# Side-chain edits in a nanobody directed at an XRE family transcriptional regulator

The surface covered by the nanobody comprised short helical stretches of an XRE family transcriptional regulator and the loops beside them. It mixed charged side chains with hydrophobic patches and exposed backbone. Every structure and outcome here was computed, and none was tested by experiment.

Target sequence: MLTSIGRFLRKLRIDNGEILKDMAEALGVSSAFLSAVENGKKKMPEGWIEKLKSIYSFTAEQAEELQAAVIDTNDAVELNLQNATPGNRALAISFAREFDSLDDETSKKIFEILKRRKGD

Starting nanobody sequence: QVQLVESGGGLVQAGGSLRLSCAASGFTLGPRSVWWYRQAPGKEREWVAAIYTRSGRTWYADSVKGRFTISRDNAKNTVYLQMNSLKPEDTAVYYCNVEDEDPNGNLNDYWGQGTQVTVSA

Modelled complex:
Amino acid sequence: MLTSIGRFLRKLRIDNGEILKDMAEALGVSSAFLSAVENGKKKMPEGWIEKLKSIYSFTAEQAEELQAAVIDTNDAVELNLQNATPGNRALAISFAREFDSLDDETSKKIFEILKRRKGD
Amino acid sequence: QVQLVESGGGLVQAGGSLRLSCAASGFTLGPRSVWWYRQAPGKEREWVAAIYTRSGRTWYADSVKGRFTISRDNAKNTVYLQMNSLKPEDTAVYYCNVEDEDPNGNLNDYWGQGTQVTVSA
């Protein structure tokens, strides 16, 4: 089953008239390694973003699509704190620290608070 | 001890030629892609060329197509970048890079220390 990264890479290959082996050769890995990355069995190496962008001459849209696919596949998000208030910065750090230990009840309450803000 | 070592850089006049080498020790370049990058002072690193060492398939950045040729000598565990019709804009430190898949399926990223190419007008 393909991840979001796998779907992006497959589309990229199709658009360039390539098969799995062609991309694997360009990246310098076995087809098995590339397939494992596409199916979420191995994490995509960070250096591949630049290599793929270089070989396939990414548009700005393709670069954004790959970035989003990586976030979706890795089940991770980044919060940009550059413009955060001191309170929001402290909240973000505390949330990141405690996230794995949140129980379902607490998570639901946080969701409700965020939804209510939008509805008010 | 795994190493990549670039060599063959130097000073050359515009229109001249240089041949860079990327020699690997501690691992085999066969079924690997070797990538050449360059970086001029104050600029971002720029991809130049790549070769898949088993088949010899090559890829080139548009800025160097027709002037640069990447090749390999698998017996010497070495990849070459032949640079012809050099321009002052080609002045940079040139790096080779390999991602090496070990027998356990782990991917290791290796870079050389770089070799300086200076092209005078």

Numbering runs sequentially along each chain, not by an antibody scheme. All three binder CDRs and the framework met the target. Each mutant was built on, and compared with, the best design so far, termed the baseline.

## E to Y at position 99

Binder E99, in CDR3, formed a salt bridge with target K51. Were it to become Y, the predicted result would be a large gain in binding. Y99 packed against target W48 and K51, and binder Y37 gained a hydrogen bond to K51. A ring lying against the tryptophan and the lysine's aliphatic stem probably offered more than an exposed ion pair. This mutant became the baseline.

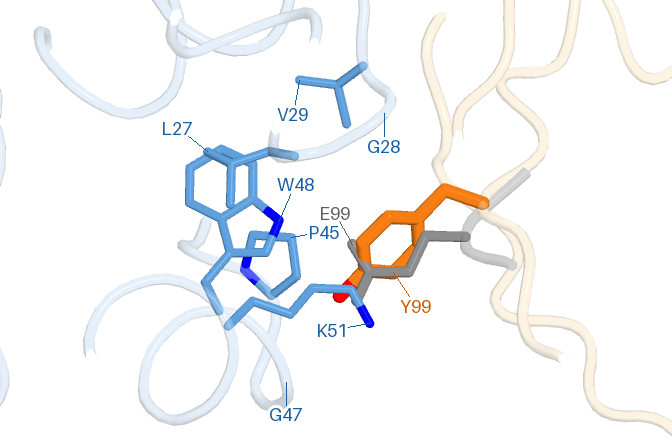
E to Y at position 99 near target W48 and K51, with the old side chain gray, the new one orange and target residues blue. In every panel, a dashed line is a polar contact in that particular model; only those that persist from model to model count as bonds in the text.

## W to M at position 59

Binder W59, in CDR2, rested on target A26 and I55. In the modelled complex, the M mutant bound far less favorably than the baseline. It could not be placed reliably on the target, perhaps because a slim, flexible methionine cannot replace the broad face of an indole.

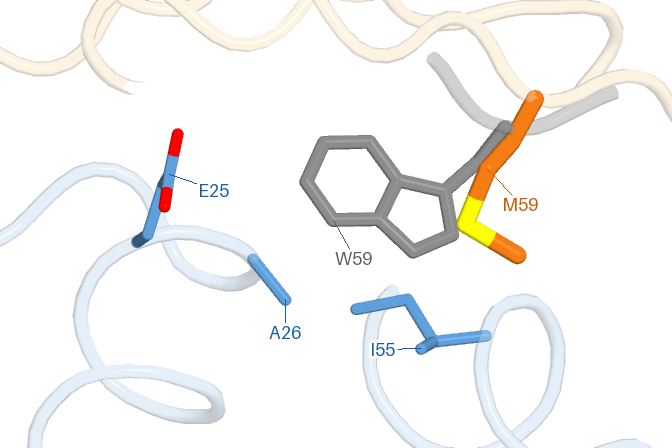
W to M at position 59, with target E25, A26 and I55.

## W to Y at position 59 and Y to T at position 99

Binder W59 covered target A26 and I55, while Y99 lay against target W48 and K51. Predicted binding placed the double mutant far below the baseline. No dependable binding geometry emerged. Both edits shrank a packing side chain, and their separate effects could not be resolved.

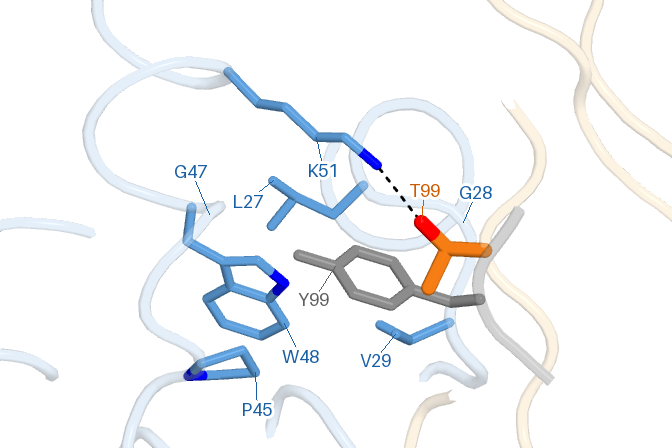
Y to T at position 99, with target residues including P45, W48 and K51.

## N to A at position 106

Binder N106, in CDR3, had no persistent contact with the target. Replacing it with A left predicted affinity essentially as it was. A106 made no lasting contact either, suggesting that the amide was dispensable. The baseline was retained.

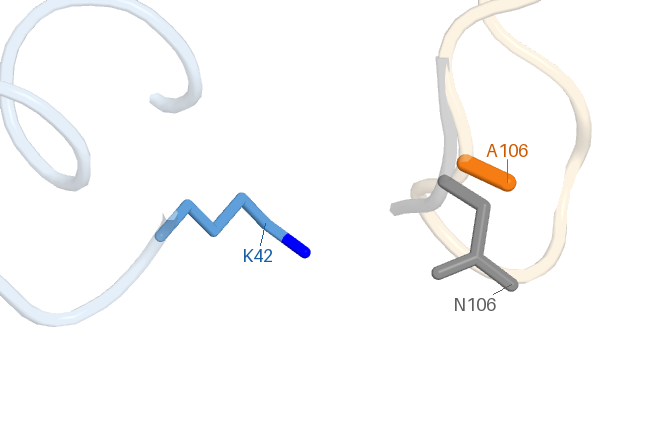
N to A at position 106, with target K42.

## Y to F at position 52

Binder Y52, in CDR2, leaned on target E25. The F mutant was predicted to bind much worse. F52 touched target E25 and A26, binder S55 gained a hydrogen bond to E25, and binder W35 lost one to the A26 backbone. The hydroxyl may have suited this acidic neighborhood, but the contacts did not explain so large a drop.

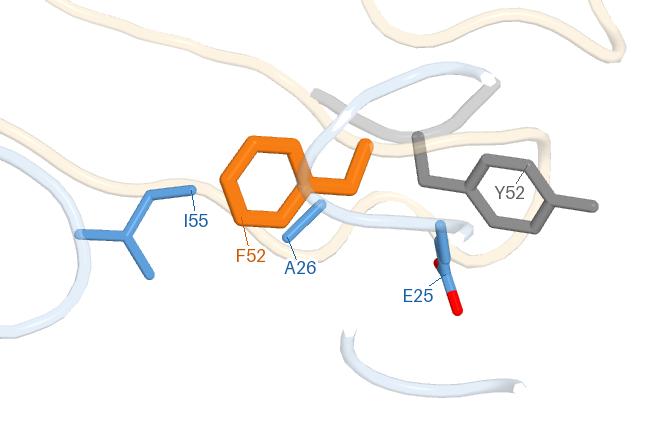
Y to F at position 52, with target E25, A26 and I55.

## N to Y at position 97

Binder N97, at the base of CDR3, hydrogen-bonded to target K51. When Y was evaluated here, the prediction was strongly unfavorable. The mutant's position on the target was uncertain. A bulky ring probably could not fit where the compact amide had met the lysine.

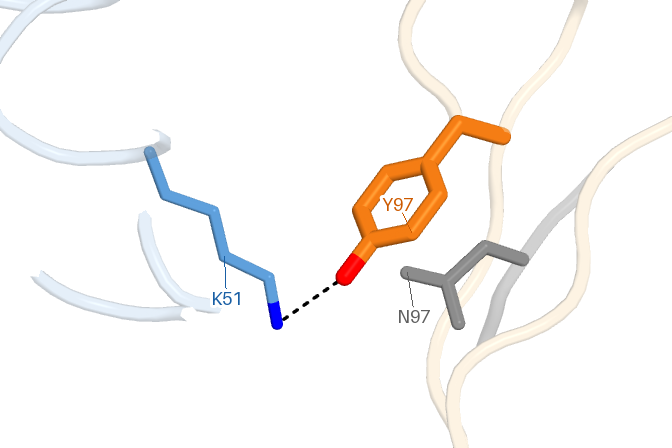
N to Y at position 97, with target K51.

## S to H at position 33

Binder S33, in CDR1, hydrogen-bonded to the backbone of target E25. Were the binder to carry H instead, a large loss of binding would be expected. No convincing complex was obtained. So close to the target backbone, there may have been too little room for an imidazole.

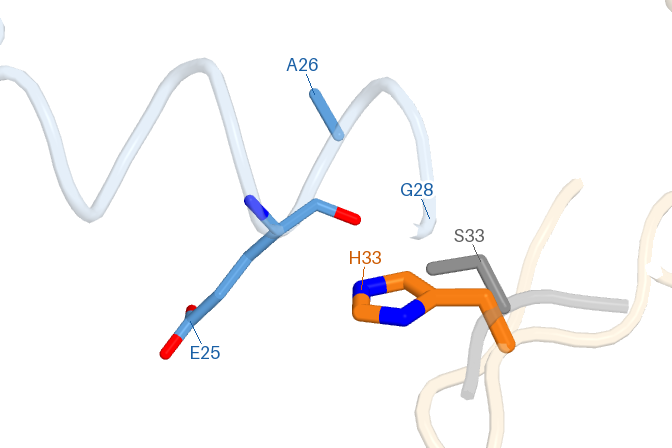
S to H at position 33, with target E25, A26 and G28.

## S to Y at position 33 and Y to R at position 99

Binder S33 engaged the target E25 backbone, and Y99 contacted target W48 and K51. As modelled, the double mutant bound far less favorably than the baseline. Its orientation was unresolved. Crowding at position 33 and a positive charge near target K51 were both plausible causes, though neither was isolated.

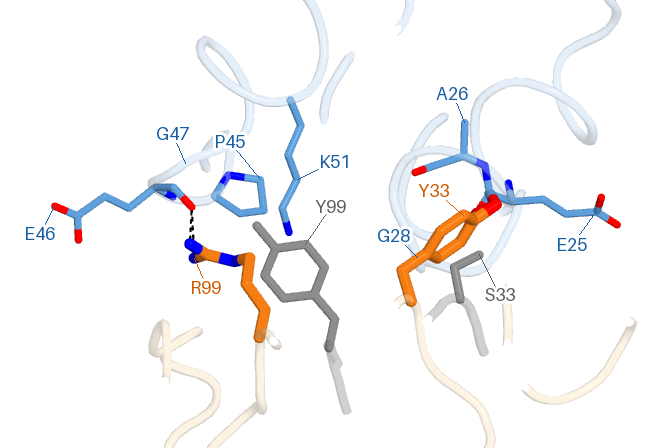
Y to R at position 99 and S to Y at position 33, with target residues including E25, A26 and K51.

## S to T at position 33

Binder S33 offered its small hydroxyl side chain to the target E25 backbone. Computed binding put the T mutant above the baseline. T33 preserved the hydrogen bond, and binder R57 gained a salt bridge with target E25 and a hydrogen bond to the target D22 backbone, although binder W35 lost its bond to the target A26 backbone. Threonine probably steadied the local geometry while remaining small enough to fit. The edit joined Y99 in the baseline.

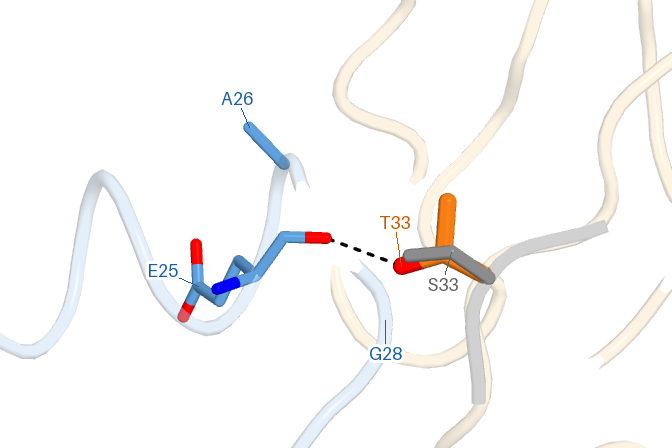
S to T at position 33, with target E25, A26 and G28.

## W to I at position 59

Binder W59 now spanned target E25, A26 and I55. The edit to I sharply weakened predicted affinity. I59 reached only I55. Binder R57 lost its links to target E18 and D22, and binder W47 left target I55. Binder Y52 picked up target A26, while binder R54 settled against the like-charged target K21. As with methionine, hydrophobicity alone seemed insufficient, and the large ring may also have held its neighbors in position.

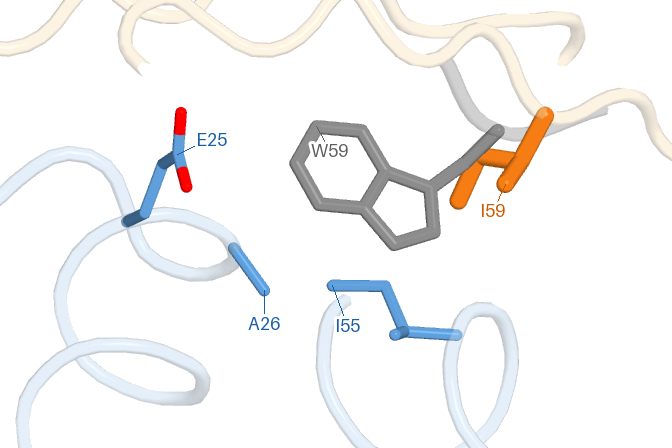
W to I at position 59, with target E25, A26 and I55.

## N to R at position 97

Binder N97 accepted a hydrogen bond from target K51. The R mutant was expected to bind far worse. R97 brought a positive charge close to K51, binder Y37 lost its bond to that lysine, and binder Y99 came away from target W48. Binder W35 shifted from target I55 toward L27 and G28. Repulsion likely added to the problem of size suggested by tyrosine at this position.

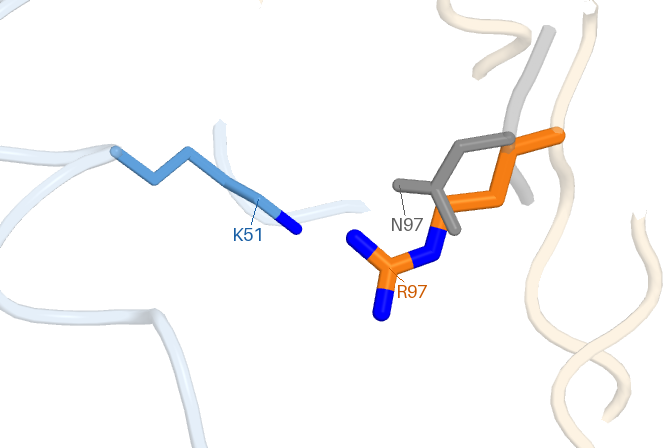
N to R at position 97, with target K51.

## G to W at position 105

Binder G105, in CDR3, hydrogen-bonded through its backbone to target K42. The computed verdict on W was neutral. W105 kept that bond and added packing against target A32, F33, A36 and K42. The extra contact brought no clear benefit, possibly because it was offset by losing glycine's conformational freedom. The edit was not kept.

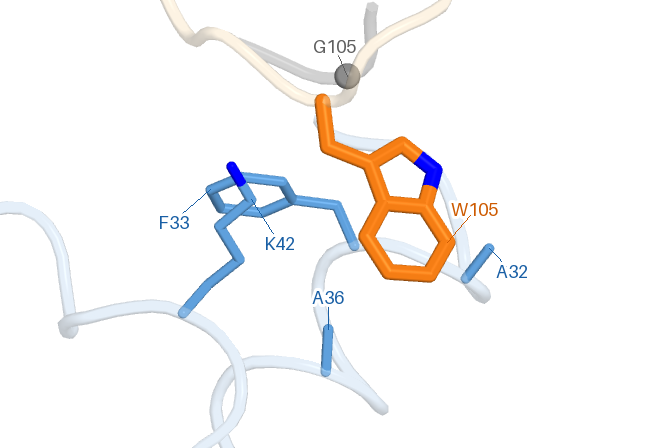
G to W at position 105, with target A32, F33, A36 and K42.

## N to S at position 104

Binder N104, in CDR3, only grazed target K42. Were it replaced by S, little change in binding would be predicted. S104 brushed the same lysine, so either small polar residue apparently served at this peripheral position. The baseline stood.

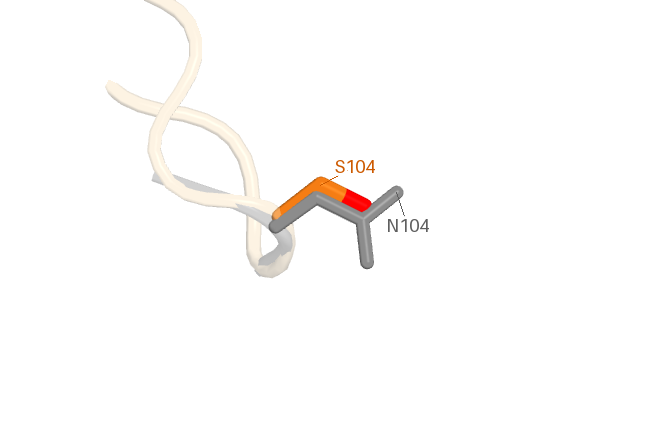
N to S at position 104, with no target residue near enough to be drawn.

## E to G at position 101

Binder E101, in CDR3, hydrogen-bonded to the side chain and backbone of target S30 and lay against target F33. In the predicted complex, the G mutant bound much less favorably. G101 had no stable contact. The carboxylate had probably anchored CDR3 to this target loop, and glycine may also have loosened the binder backbone.

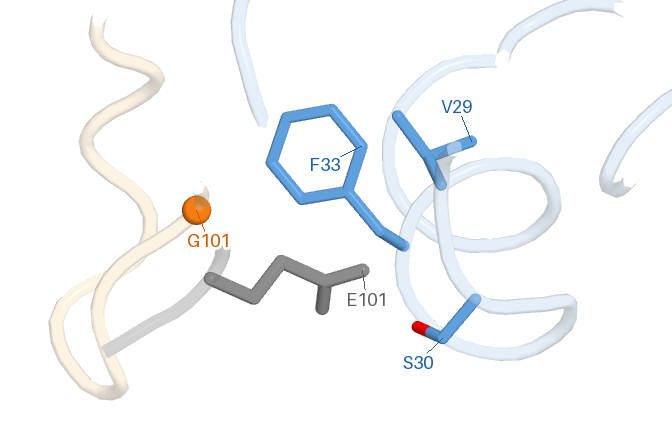
E to G at position 101, with target V29, S30 and F33.

## W to Y at position 35 and R to L at position 54

Binder W35, in CDR1, packed against target K51 and I55, whereas R54, in CDR2, made no sustained contact. Predicted binding placed the double mutant above the baseline. Y35 hydrogen-bonded to the backbone of target A26, L27 and G28 and packed on G28 and K51. L54 stayed clear of the target, and binder R57 gained packing on target D22. A hydroxyl reaching exposed backbone offered a plausible explanation, but neither edit was tested alone. Both entered the baseline.

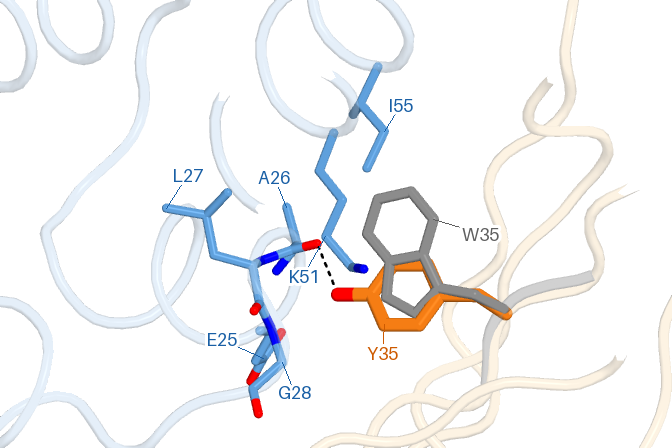
W to Y at position 35, with target residues including A26, L27, G28 and K51.

## L to F at position 29 and L to V at position 107

Binder L29, in CDR1, made no regular contact, while L107, in CDR3, sat on target V29, F33 and P45. Together the edits left predicted affinity about the same. Binder F29 remained off the interface, and V107 retained target V29 and F33. Binder Y99 took up target P45, and the hydrogen bond to target K42 passed from binder G105 to N106. These adjustments may have compensated for the shorter side chain. Neither edit was kept.

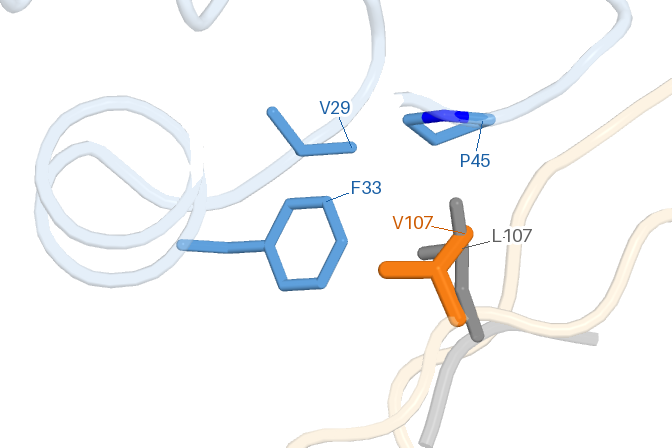
L to V at position 107, with target V29, F33 and P45.

## Y to G at position 99

Binder Y99 now contacted target G28, W48 and K51. The G mutant was predicted to bind much worse. G99 made no lasting contact, binder Y37 and N97 lost their hydrogen bonds to target K51, and binder Y35 no longer packed on target G28. The ring thus appeared both to supply packing and to organize the polar groups around the lysine.

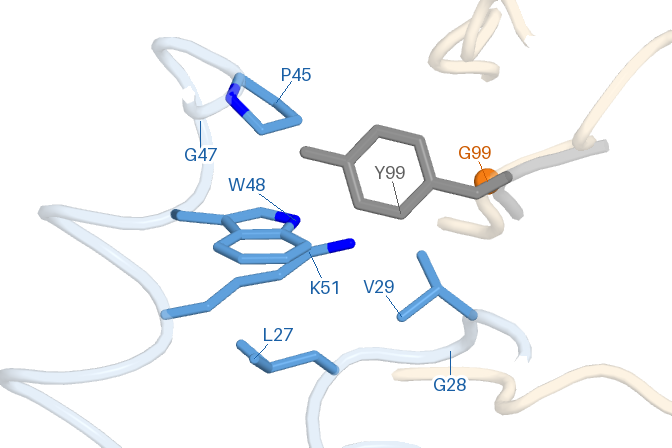
Y to G at position 99, with target residues including G28, W48 and K51.

## L to V at position 107

Binder L107 covered the hydrophobic patch of target V29, F33 and P45. Evaluated alone, V was predicted to be neutral. V107 reached the same residues, binder Y99 gained target P45, and the backbone bond to target K42 moved from binder G105 to N104. The patch seemed to accept either aliphatic side chain, and the baseline was unchanged.

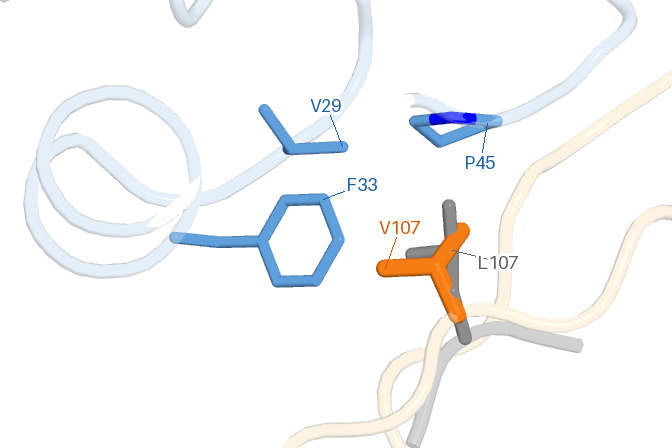
L to V at position 107, with target V29, F33 and P45.

## The resulting design and the target's preferences

The best design carried S to T at position 33, W to Y at position 35, R to L at position 54 and E to Y at position 99. It was predicted to bind far better than the starting nanobody, with a confidently modelled interface.

Final nanobody sequence: QVQLVESGGGLVQAGGSLRLSCAASGFTLGPRTVYWYRQAPGKEREWVAAIYTLSGRTWYADSVKGRFTISRDNAKNTVYLQMNSLKPEDTAVYYCNVYDEDPNGNLNDYWGQGTQVTVSA

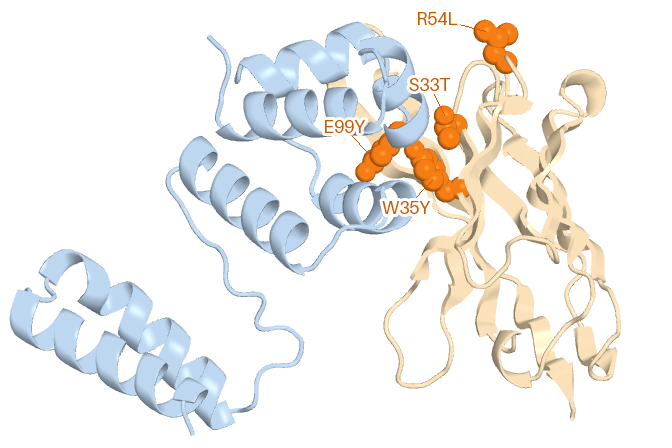
The final complex, with the target pale blue, the binder pale orange and side chains differing from the start as orange spheres.

Around target W48 and K51, the predictions favored tyrosine at binder position 99, supported by a compact amide at 97 and the hydroxyl of framework Y37. Along target E25 to G28, they favored a small hydroxyl residue at binder position 33, preferably threonine, and tyrosine at 52. Tyrosine at 35 also suited this stretch, although its benefit was seen only together with L54.

Binder position 59 called for tryptophan across target E25, A26 and I55, and position 101 favored retaining glutamate against target S30 and F33. Binder R57, paired with target E18 and E25, and framework W47, on target S54 and I55, contributed contacts but were never edited. Binder position 107 accepted leucine or valine, and the edits at 104 to 106 made little difference.

The predictions argued against bulky residues at binder positions 33 and 97, positive charge beside target K51, removal of the hydroxyl at binder position 52, aliphatic replacements at 59, and glycine at 99 or 101.